# Designing a minibinder for a CHRD domain-containing protein

The target is a CHRD domain-containing protein from Flavobacteriaceae.

Target sequence: MIKSYNLVMHKMVFFVLSGMLLTCSSEPLITSTSEADVTSLDSKITIQKDANKSNRLHFTASLKGSNETTPNDSNATGQAIVHINKEETMIHYKLIVSNIENVTMAHFHMGAAGTNGGVVVWLYDNRTGQPSGIFNGVLAEGYINESDLTGGLTGKTIGDLVEAIRDGLIYVNVHTTAIGSGEIRGQL

Starting binder: EEEEESEDDEQERQDRADKMMIKILDMASKGKKISFEFDKSTKTFTPESDDDNGSEFLELFGKNGHWDDEEFEILLQFFKFLNKHFGDDDDDQ

A model of the two together, with the target as the first chain:
Amino acid sequence: MIKSYNLVMHKMVFFVLSGMLLTCSSEPLITSTSEADVTSLDSKITIQKDANKSNRLHFTASLKGSNETTPNDSNATGQAIVHINKEETMIHYKLIVSNIENVTMAHFHMGAAGTNGGVVVWLYDNRTGQPSGIFNGVLAEGYINESDLTGGLTGKTIGDLVEAIRDGLIYVNVHTTAIGSGEIRGQL
Amino acid sequence: EEEEESEDDEQERQDRADKMMIKILDMASKGKKISFEFDKSTKTFTPESDDDNGSEFLELFGKNGHWDDEEFEILLQFFKFLNKHFGDDDDDQ
Repeated sequence: MIKSYNLVMHKMVFFVLSGMLLTCSSEPLITSTSEADVTSLDSKITIQKDANKSNRLHFTASLKGSNETTPNDSNATGQAIVHINKEETMIHYKLIVSNIENVTMAHFHMGAAGTNGGVVVWLYDNRTGQPSGIFNGVLAEGYINESDLTGGLTGKTIGDLVEAIRDGLIYVNVHTTAIGSGEIRGQL
Repeated sequence: EEEEESEDDEQERQDRADKMMIKILDMASKGKKISFEFDKSTKTFTPESDDDNGSEFLELFGKNGHWDDEEFEILLQFFKFLNKHFGDDDDDQ
């Protein structure tokens, strides 16, 4: 529901801010207008990656509803298995699911845990075959090459995708008619 | 009728954030140290120095320094994740 989506986004931002304010257990000093009063937070972030830290070629993800940014109590589960060739020019994937109903799509997305990101690879598309019923087994298996990259990775290389996987910035999710934003999710 | 963000509009917004994330990863993969401040009230990211890395950072954010609440939160969570992930949690203990 649209109202629920807005509530979830407000809750995330509020949760971060209120985590600091609720420890006061005190005044509604945070009555929405006070955001202007907190204009100068000295919040600093440094990013520096060590060179050549990993040559990892095998990744797995356990998909479950509690990993979605709007967590759900679905009993569905999944396992994504990813193998990168030595040349880092092609990826083999296998996506296995259990106890899931009316699967419409499955993707690789670019995003850190707890965030939503854009589609960068399509793994499965059955939007026109609904209702499709309950499924258990290998939902999708195939190879990913440069021509399969989309969204923010359009025109990039498999090496770029591999780097994102190694950095924990690629997640797999499975969409259903019941939960269009995604029913089960796992980081690679 | 949907007056709200359509699936295509959401994908375009996520594409913008994804392109930013990829550029930051490219800078980091080249050994660059990226340091900046963020301000939740103005939804801004400001490089901590004006060296070559700060200039490249400003090129990314300077033209479109205004982020909506969702984009800012996505980017902030991404940066916090990279800070933690590249710092000391890289090991599979």

All structures and binding outcomes here are computed predictions, not measurements.

## 1. Positions 11 and 36

Q: The starting binder has no reliable placement on the target, so its contacts are unknown. What do Gln11→Tyr in helix 1 and Phe36→Gln in strand 1 do together?

A: The mutant ranks worse. It also lacks a reliable placement, so contacts offer no explanation.

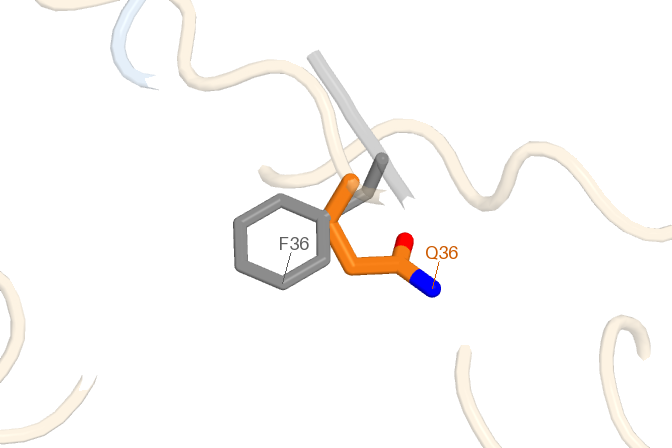
Phe36→Gln, with no target residue near enough to draw; close-ups show old side chains in gray, new ones in orange and target residues in blue. Throughout, dashed lines are the polar contacts of just the one model drawn; a bond that most other predictions lack is treated as absent in the text.

## 2. Position 79

Q: What about adding a hydroxyl to the starting binder's helix 3 with Phe79→Tyr?

A: This ranks worse. Neither version docks convincingly, leaving the cause open.

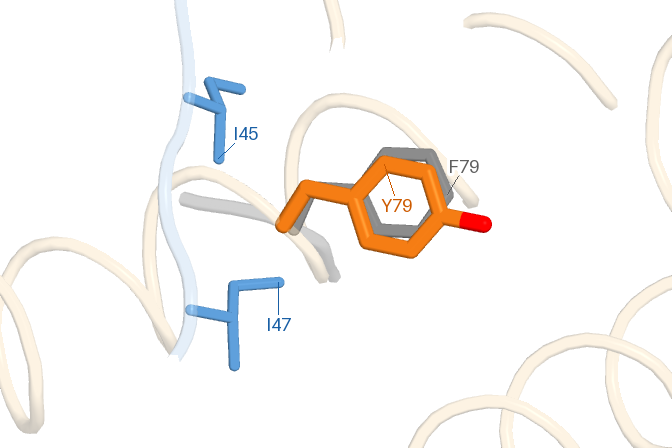
Phe79→Tyr beside target Ile45 and Ile47.

## 3. Position 24

Q: How does the starting binder take Ile24→Tyr, an aromatic ring in helix 1?

A: It ranks worse, again with no dependable contacts to interpret.

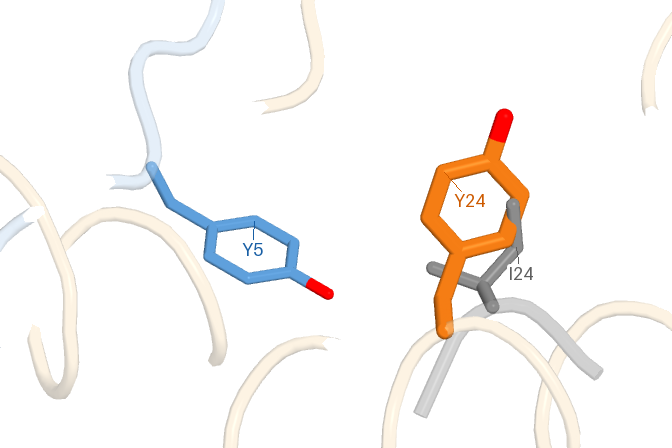
Ile24→Tyr beside target Tyr5.

## 4. Position 78

Q: Phe78→Ala removes a ring from the starting binder's helix 3. Does that matter?

A: The ranking hardly moves, and the placement remains uncertain. The starting binder stays the best design so far.

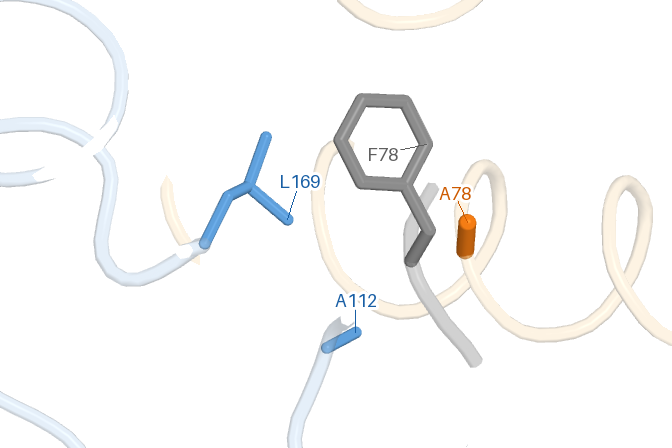
Phe78→Ala beside target Ala112 and Leu169.

## 5. Positions 39 and 78

Q: Neither binder residue has known contacts yet. What follows from Asp39→Ser in strand 1 together with Phe78→Gln in helix 3?

A: The mutant ranks better and becomes the best design so far, now with a defined placement. Gln78 hydrogen-bonds to the target's Thr115, while Ser39 makes no consistent contact. An amide may help position the helix in a way that phenylalanine and alanine cannot, but neither substitution is tested alone.

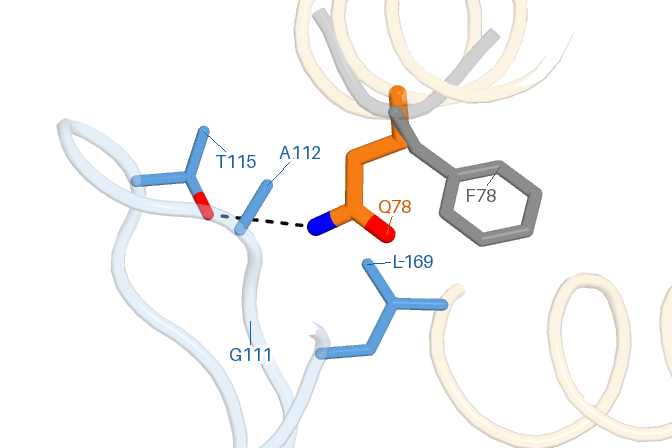
Phe78→Gln with target Gly111, Ala112, Thr115 and Leu169.

## 6. Positions 21 and 77

Q: The binder's Met21, in helix 1, rests against the target's Met110, and its Gln77, in helix 3, against Thr115. What happens with Met21→Phe and Gln77→His?

A: The pair ranks worse. Phe21 meets the target's Leu169 instead, while His77 touches Gly114 and Thr115 and hydrogen-bonds to the Ala113 backbone. Despite some gains elsewhere, binder Leu25 loses the target's Ala164 and Asp167. The new rings may shift helix 1, though their effects cannot be separated.

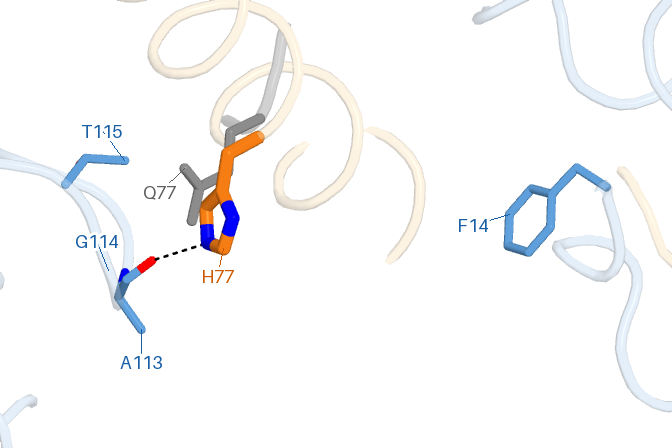
Gln77→His with target Phe14, Ala113, Gly114 and Thr115.

## 7. Positions 19 and 32

Q: Binder Lys19, in helix 1, lies against target Gly152, and loop residue Lys32 grazes target Ile47 and Gln48. How do Lys19→Tyr and Lys32→Ser fare?

A: They rank far worse, and the binder no longer docks reliably. A rigid ring may crowd the target's glycine loop, or losing the positive charges may hurt this acidic binder.

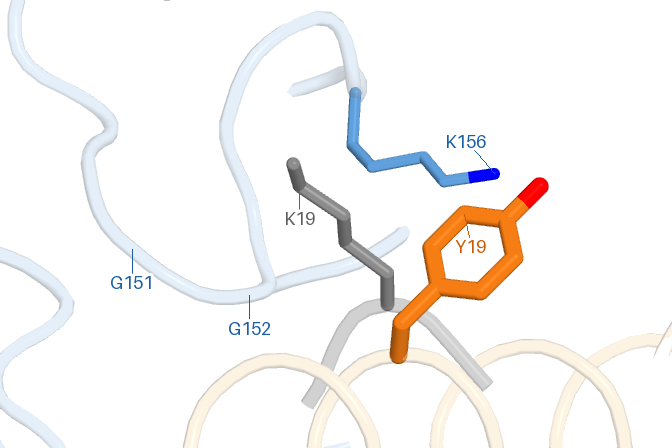
Lys19→Tyr with target Gly151, Gly152 and Lys156.

## 8. Position 36

Q: Binder Phe36, in strand 1, pairs backbone to backbone with target Ile45 and contacts both Ile45 and Ile47. What does Phe36→Ala do?

A: The mutant ranks far worse, with no trustworthy placement. Alanine can make the same backbone hydrogen bonds, so the ring probably matters, covering the isoleucines or supporting the binder's own fold.

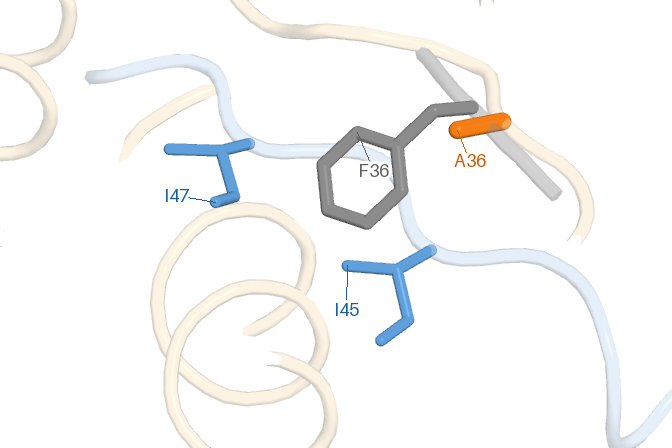
Phe36→Ala with target Ile45 and Ile47.

## 9. Position 38

Q: Further along that strand, binder Phe38 pairs with the backbone of target Ser43 and leans on Ser43 and Ile45. What is the effect of Phe38→Lys?

A: It ranks worse. The binder sits differently, and Lys38 finds no lasting partner. A flexible, charged side chain is probably a poor cover for the hydrophobic Ile45.

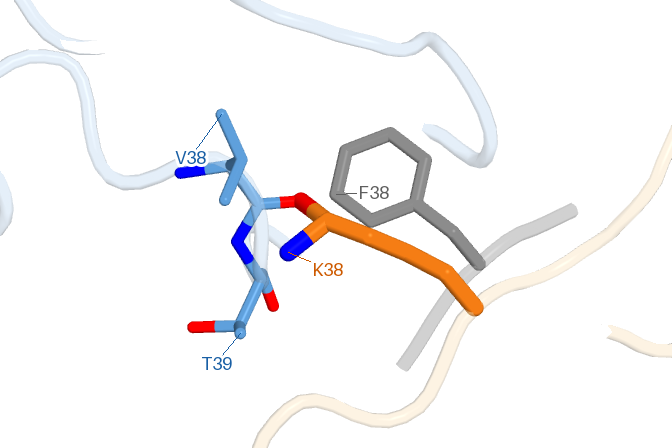
Phe38→Lys with target Val38 and Thr39.

## 10. Position 85

Q: Binder His85, in helix 3, only brushes target Arg166 and Asp167. What comes of His85→Lys?

A: This mutant ranks better and is carried forward. Lys85 settles against Asp167, where its reach and positive charge plausibly suit the acidic side chain. Binder Phe81 gains target Gly168, although Leu25 loses target Asp167 and Phe36 loses target Ile47.

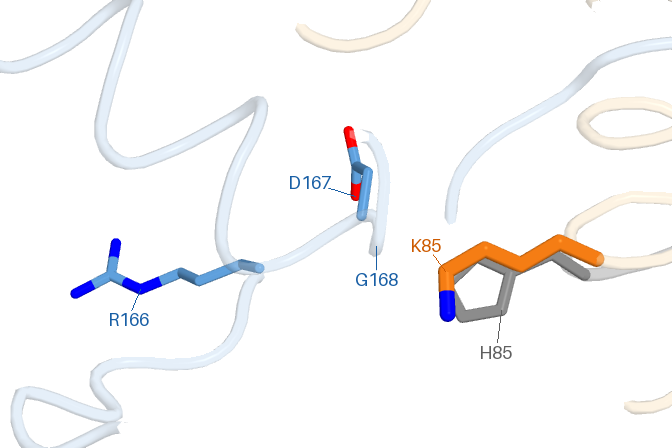
His85→Lys with target Arg166, Asp167 and Gly168.

## 11. Positions 28 and 36

Q: Binder Ala28, in helix 1, touches target Lys49, while Phe36 still pairs with and covers target Ile45. How does Ala28→Leu with Phe36→Val rank?

A: Far worse. The binder moves, leaving Leu28 in faint contact with target Thr77 and Val36 without a regular partner. Given the result with alanine at 36, losing the ring is the likelier cause, even though valine suits strands.

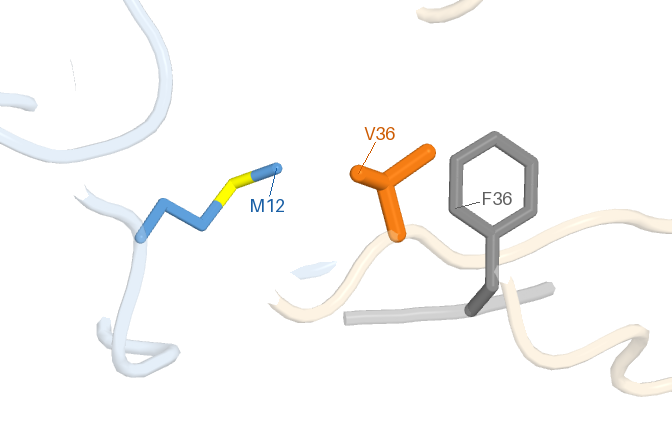
Phe36→Val beside target Met12.

## 12. Position 79

Q: Binder Phe79, in helix 3, now sits against target Ile45. What if it changes by Phe79→Ile?

A: The result ranks worse. Ile79 still reaches Ile45, and binder Phe86 gains target Gln48, but Ala28 loses target Lys49. These shifts explain little, although a smaller, branched side chain may fit less well. Tyrosine also ranked worse here, suggesting a preference for phenylalanine itself.

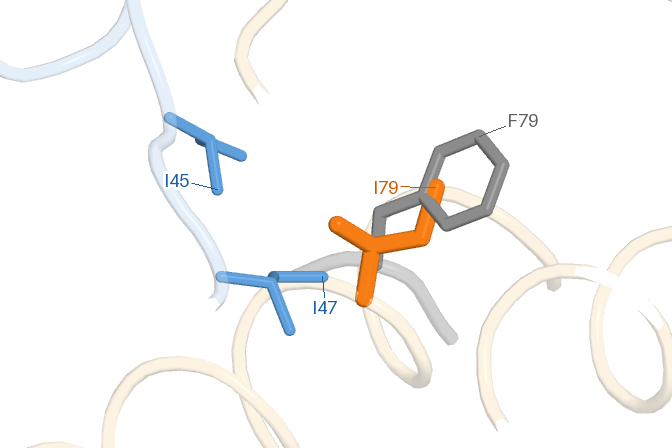
Phe79→Ile with target Ile45 and Ile47.

## 13. Positions 15 and 85

Q: Binder Asp15, in helix 1, contacts target Gly151, and Lys85 contacts target Asp167. Where do Asp15→Tyr and Lys85→Tyr leave the design?

A: It ranks far worse and loses its defined placement. A bulky ring may crowd the glycine loop, and the favorable charge near Asp167 is gone. Either could be responsible.

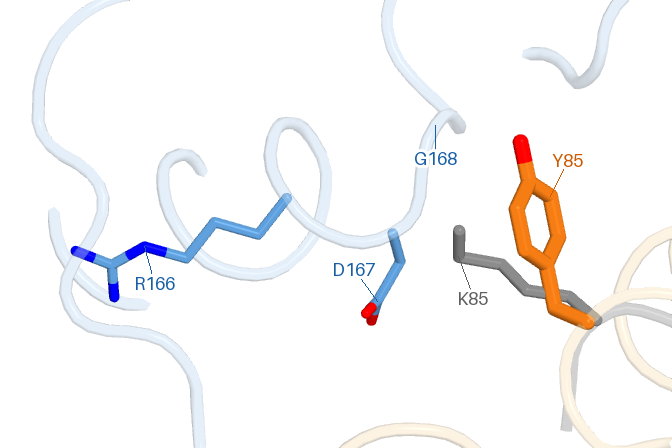
Lys85→Tyr with target Arg166, Asp167 and Gly168.

## 14. Positions 28 and 86

Q: Binder Ala28 touches target Lys49, and Phe86, in helix 3, lies against target Ile47, Lys49 and Asp167. What do Ala28→Leu and Phe86→Tyr bring?

A: Together they rank better, giving a new best design so far. Leu28 reaches Ile47 as well as Lys49, and Tyr86 keeps the ring's contacts while adding a hydrogen bond to Asp167. Binder Leu25 regains target Asp167, and the Gly31 backbone bonds to target Gln48.

Fuller hydrophobic cover and a well-placed hydroxyl may both contribute. Leucine's presence here also points to Val36 as the problem in mutant 11.

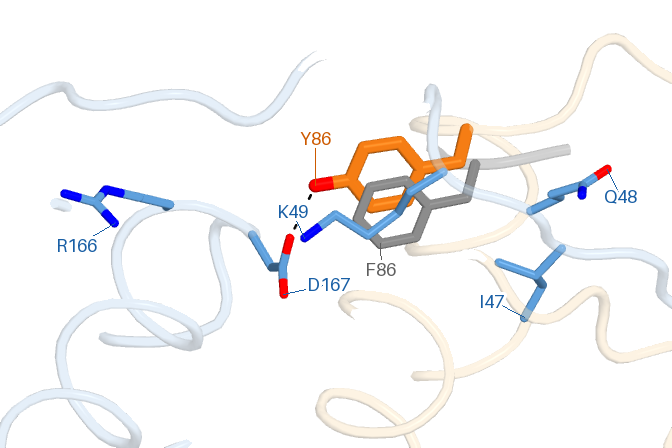
Phe86→Tyr with target Ile47, Gln48, Lys49, Arg166 and Asp167.

## 15. Position 88

Q: Asp88, in a binder loop, has no persistent contact with the target. Does Asp88→Tyr change anything?

A: The ranking is about the same, and the substitution is not kept. Binder Ile22 picks up target Lys156, but Tyr88 itself stays unengaged, probably lying outside the interface.

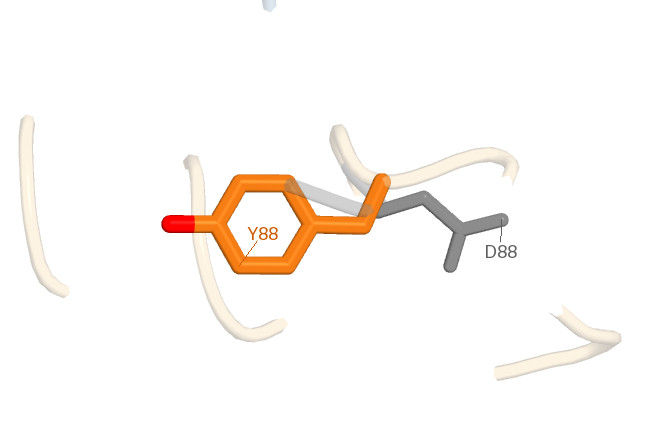
Asp88→Tyr, with no target residue near enough to draw.

## 16. Position 18

Q: Binder Asp18, in helix 1, touches target Met110 and hydrogen-bonds to the Gly118 backbone. What does Asp18→Ile do?

A: It ranks better and joins the best design so far. Ile18 nestles among the target's Met110, Gly118, Gly152 and Leu153. Binder Gln14 now hydrogen-bonds to the target backbone at Asn116 and Gly118, and Asp15 does so at Gly152. This largely nonpolar patch probably prefers a hydrocarbon to a charge, while neighbors satisfy its backbone.

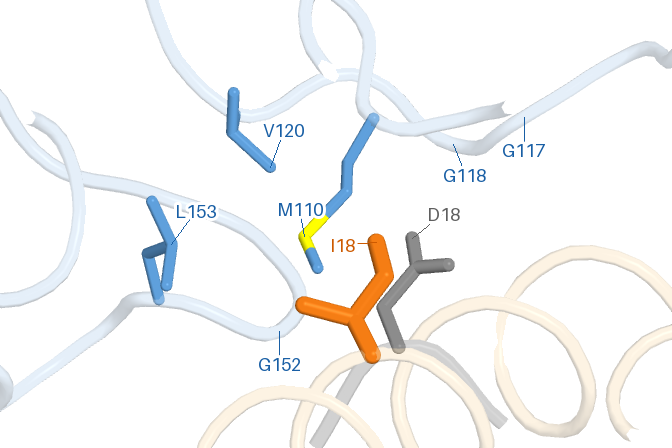
Asp18→Ile with target Met110, Gly117, Gly118, Val120, Gly152 and Leu153.

## 17. Position 21

Q: Binder Met21 now makes only light contact with target Met110 and Leu169. How does Met21→Arg compare?

A: The mutant ranks far worse. Arg21 contacts Met110 and hydrogen-bonds to its backbone, and binder Lys85 bonds to the target backbone at Arg166 and Asp167, but Gln14 loses its bond to target Gly118. Burying a charge in hydrophobic surroundings likely costs more than the new bonds return.

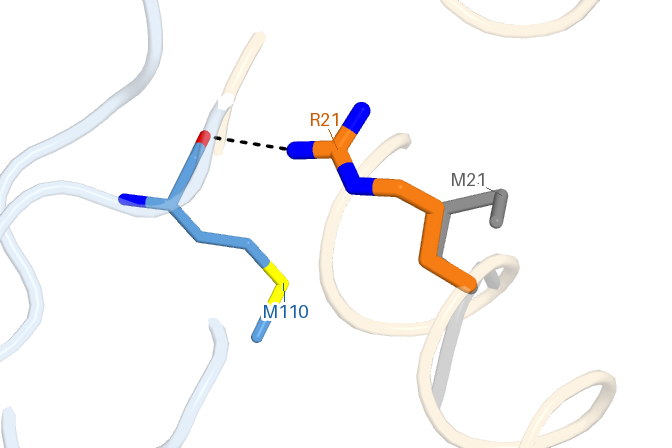
Met21→Arg beside target Met110.

## 18. Position 33

Q: Lys33, in a binder loop, lies along target Thr46 and Gln48. What about Lys33→Leu?

A: The two rank about equally, so lysine stays. Leu33 keeps only Gln48, suggesting that neither the charge nor this contact with Thr46 matters much.

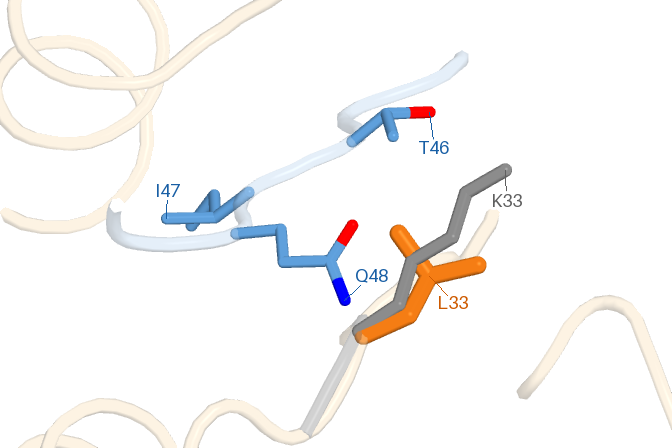
Lys33→Leu with target Thr46, Ile47 and Gln48.

## What this target wants

The best design overall is mutant 16, carrying Asp18→Ile, Ala28→Leu, Asp39→Ser, Phe78→Gln, His85→Lys and Phe86→Tyr. It ranks far better than the start, with a confidently predicted interface.

Final binder: EEEEESEDDEQERQDRAIKMMIKILDMLSKGKKISFEFSKSTKTFTPESDDDNGSEFLELFGKNGHWDDEEFEILLQQFKFLNKKYGDDDDDQ

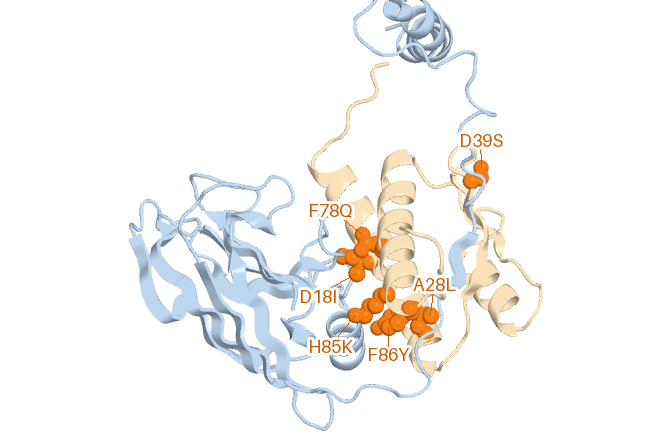
The final complex, with the target in pale blue, the binder in pale orange and the changed side chains as orange spheres.

The predictions favor a binder strand whose residues 34, 36 and 38 pair with the target backbone at Ile47, Ile45 and Ser43. Phenylalanines at binder positions 36, 38 and 79 cover the target's Ile45.

On helix 1, they favor nonpolar side chains: Ile18, Met21, Ile22 and Leu25 face the target surface around Met110, Leu153 and Leu169, and Leu28 meets Ile47. Polar Gln14 and Asp15 bond to the backbone of the target's glycine-rich loops. On helix 3, the favored design offers Gln78 to the target's Ala112 and Thr115, and Lys85 and Tyr86 to Asp167. The support for Leu28, Gln78 and Tyr86 comes from paired substitutions.

The predictions argue against shrinking Phe36, replacing Phe79, or putting a positive charge at 21 or 38. Rings at 15, 19, 21 and 77, and tyrosine at 85, also look unpromising, though each was tried only alongside another change.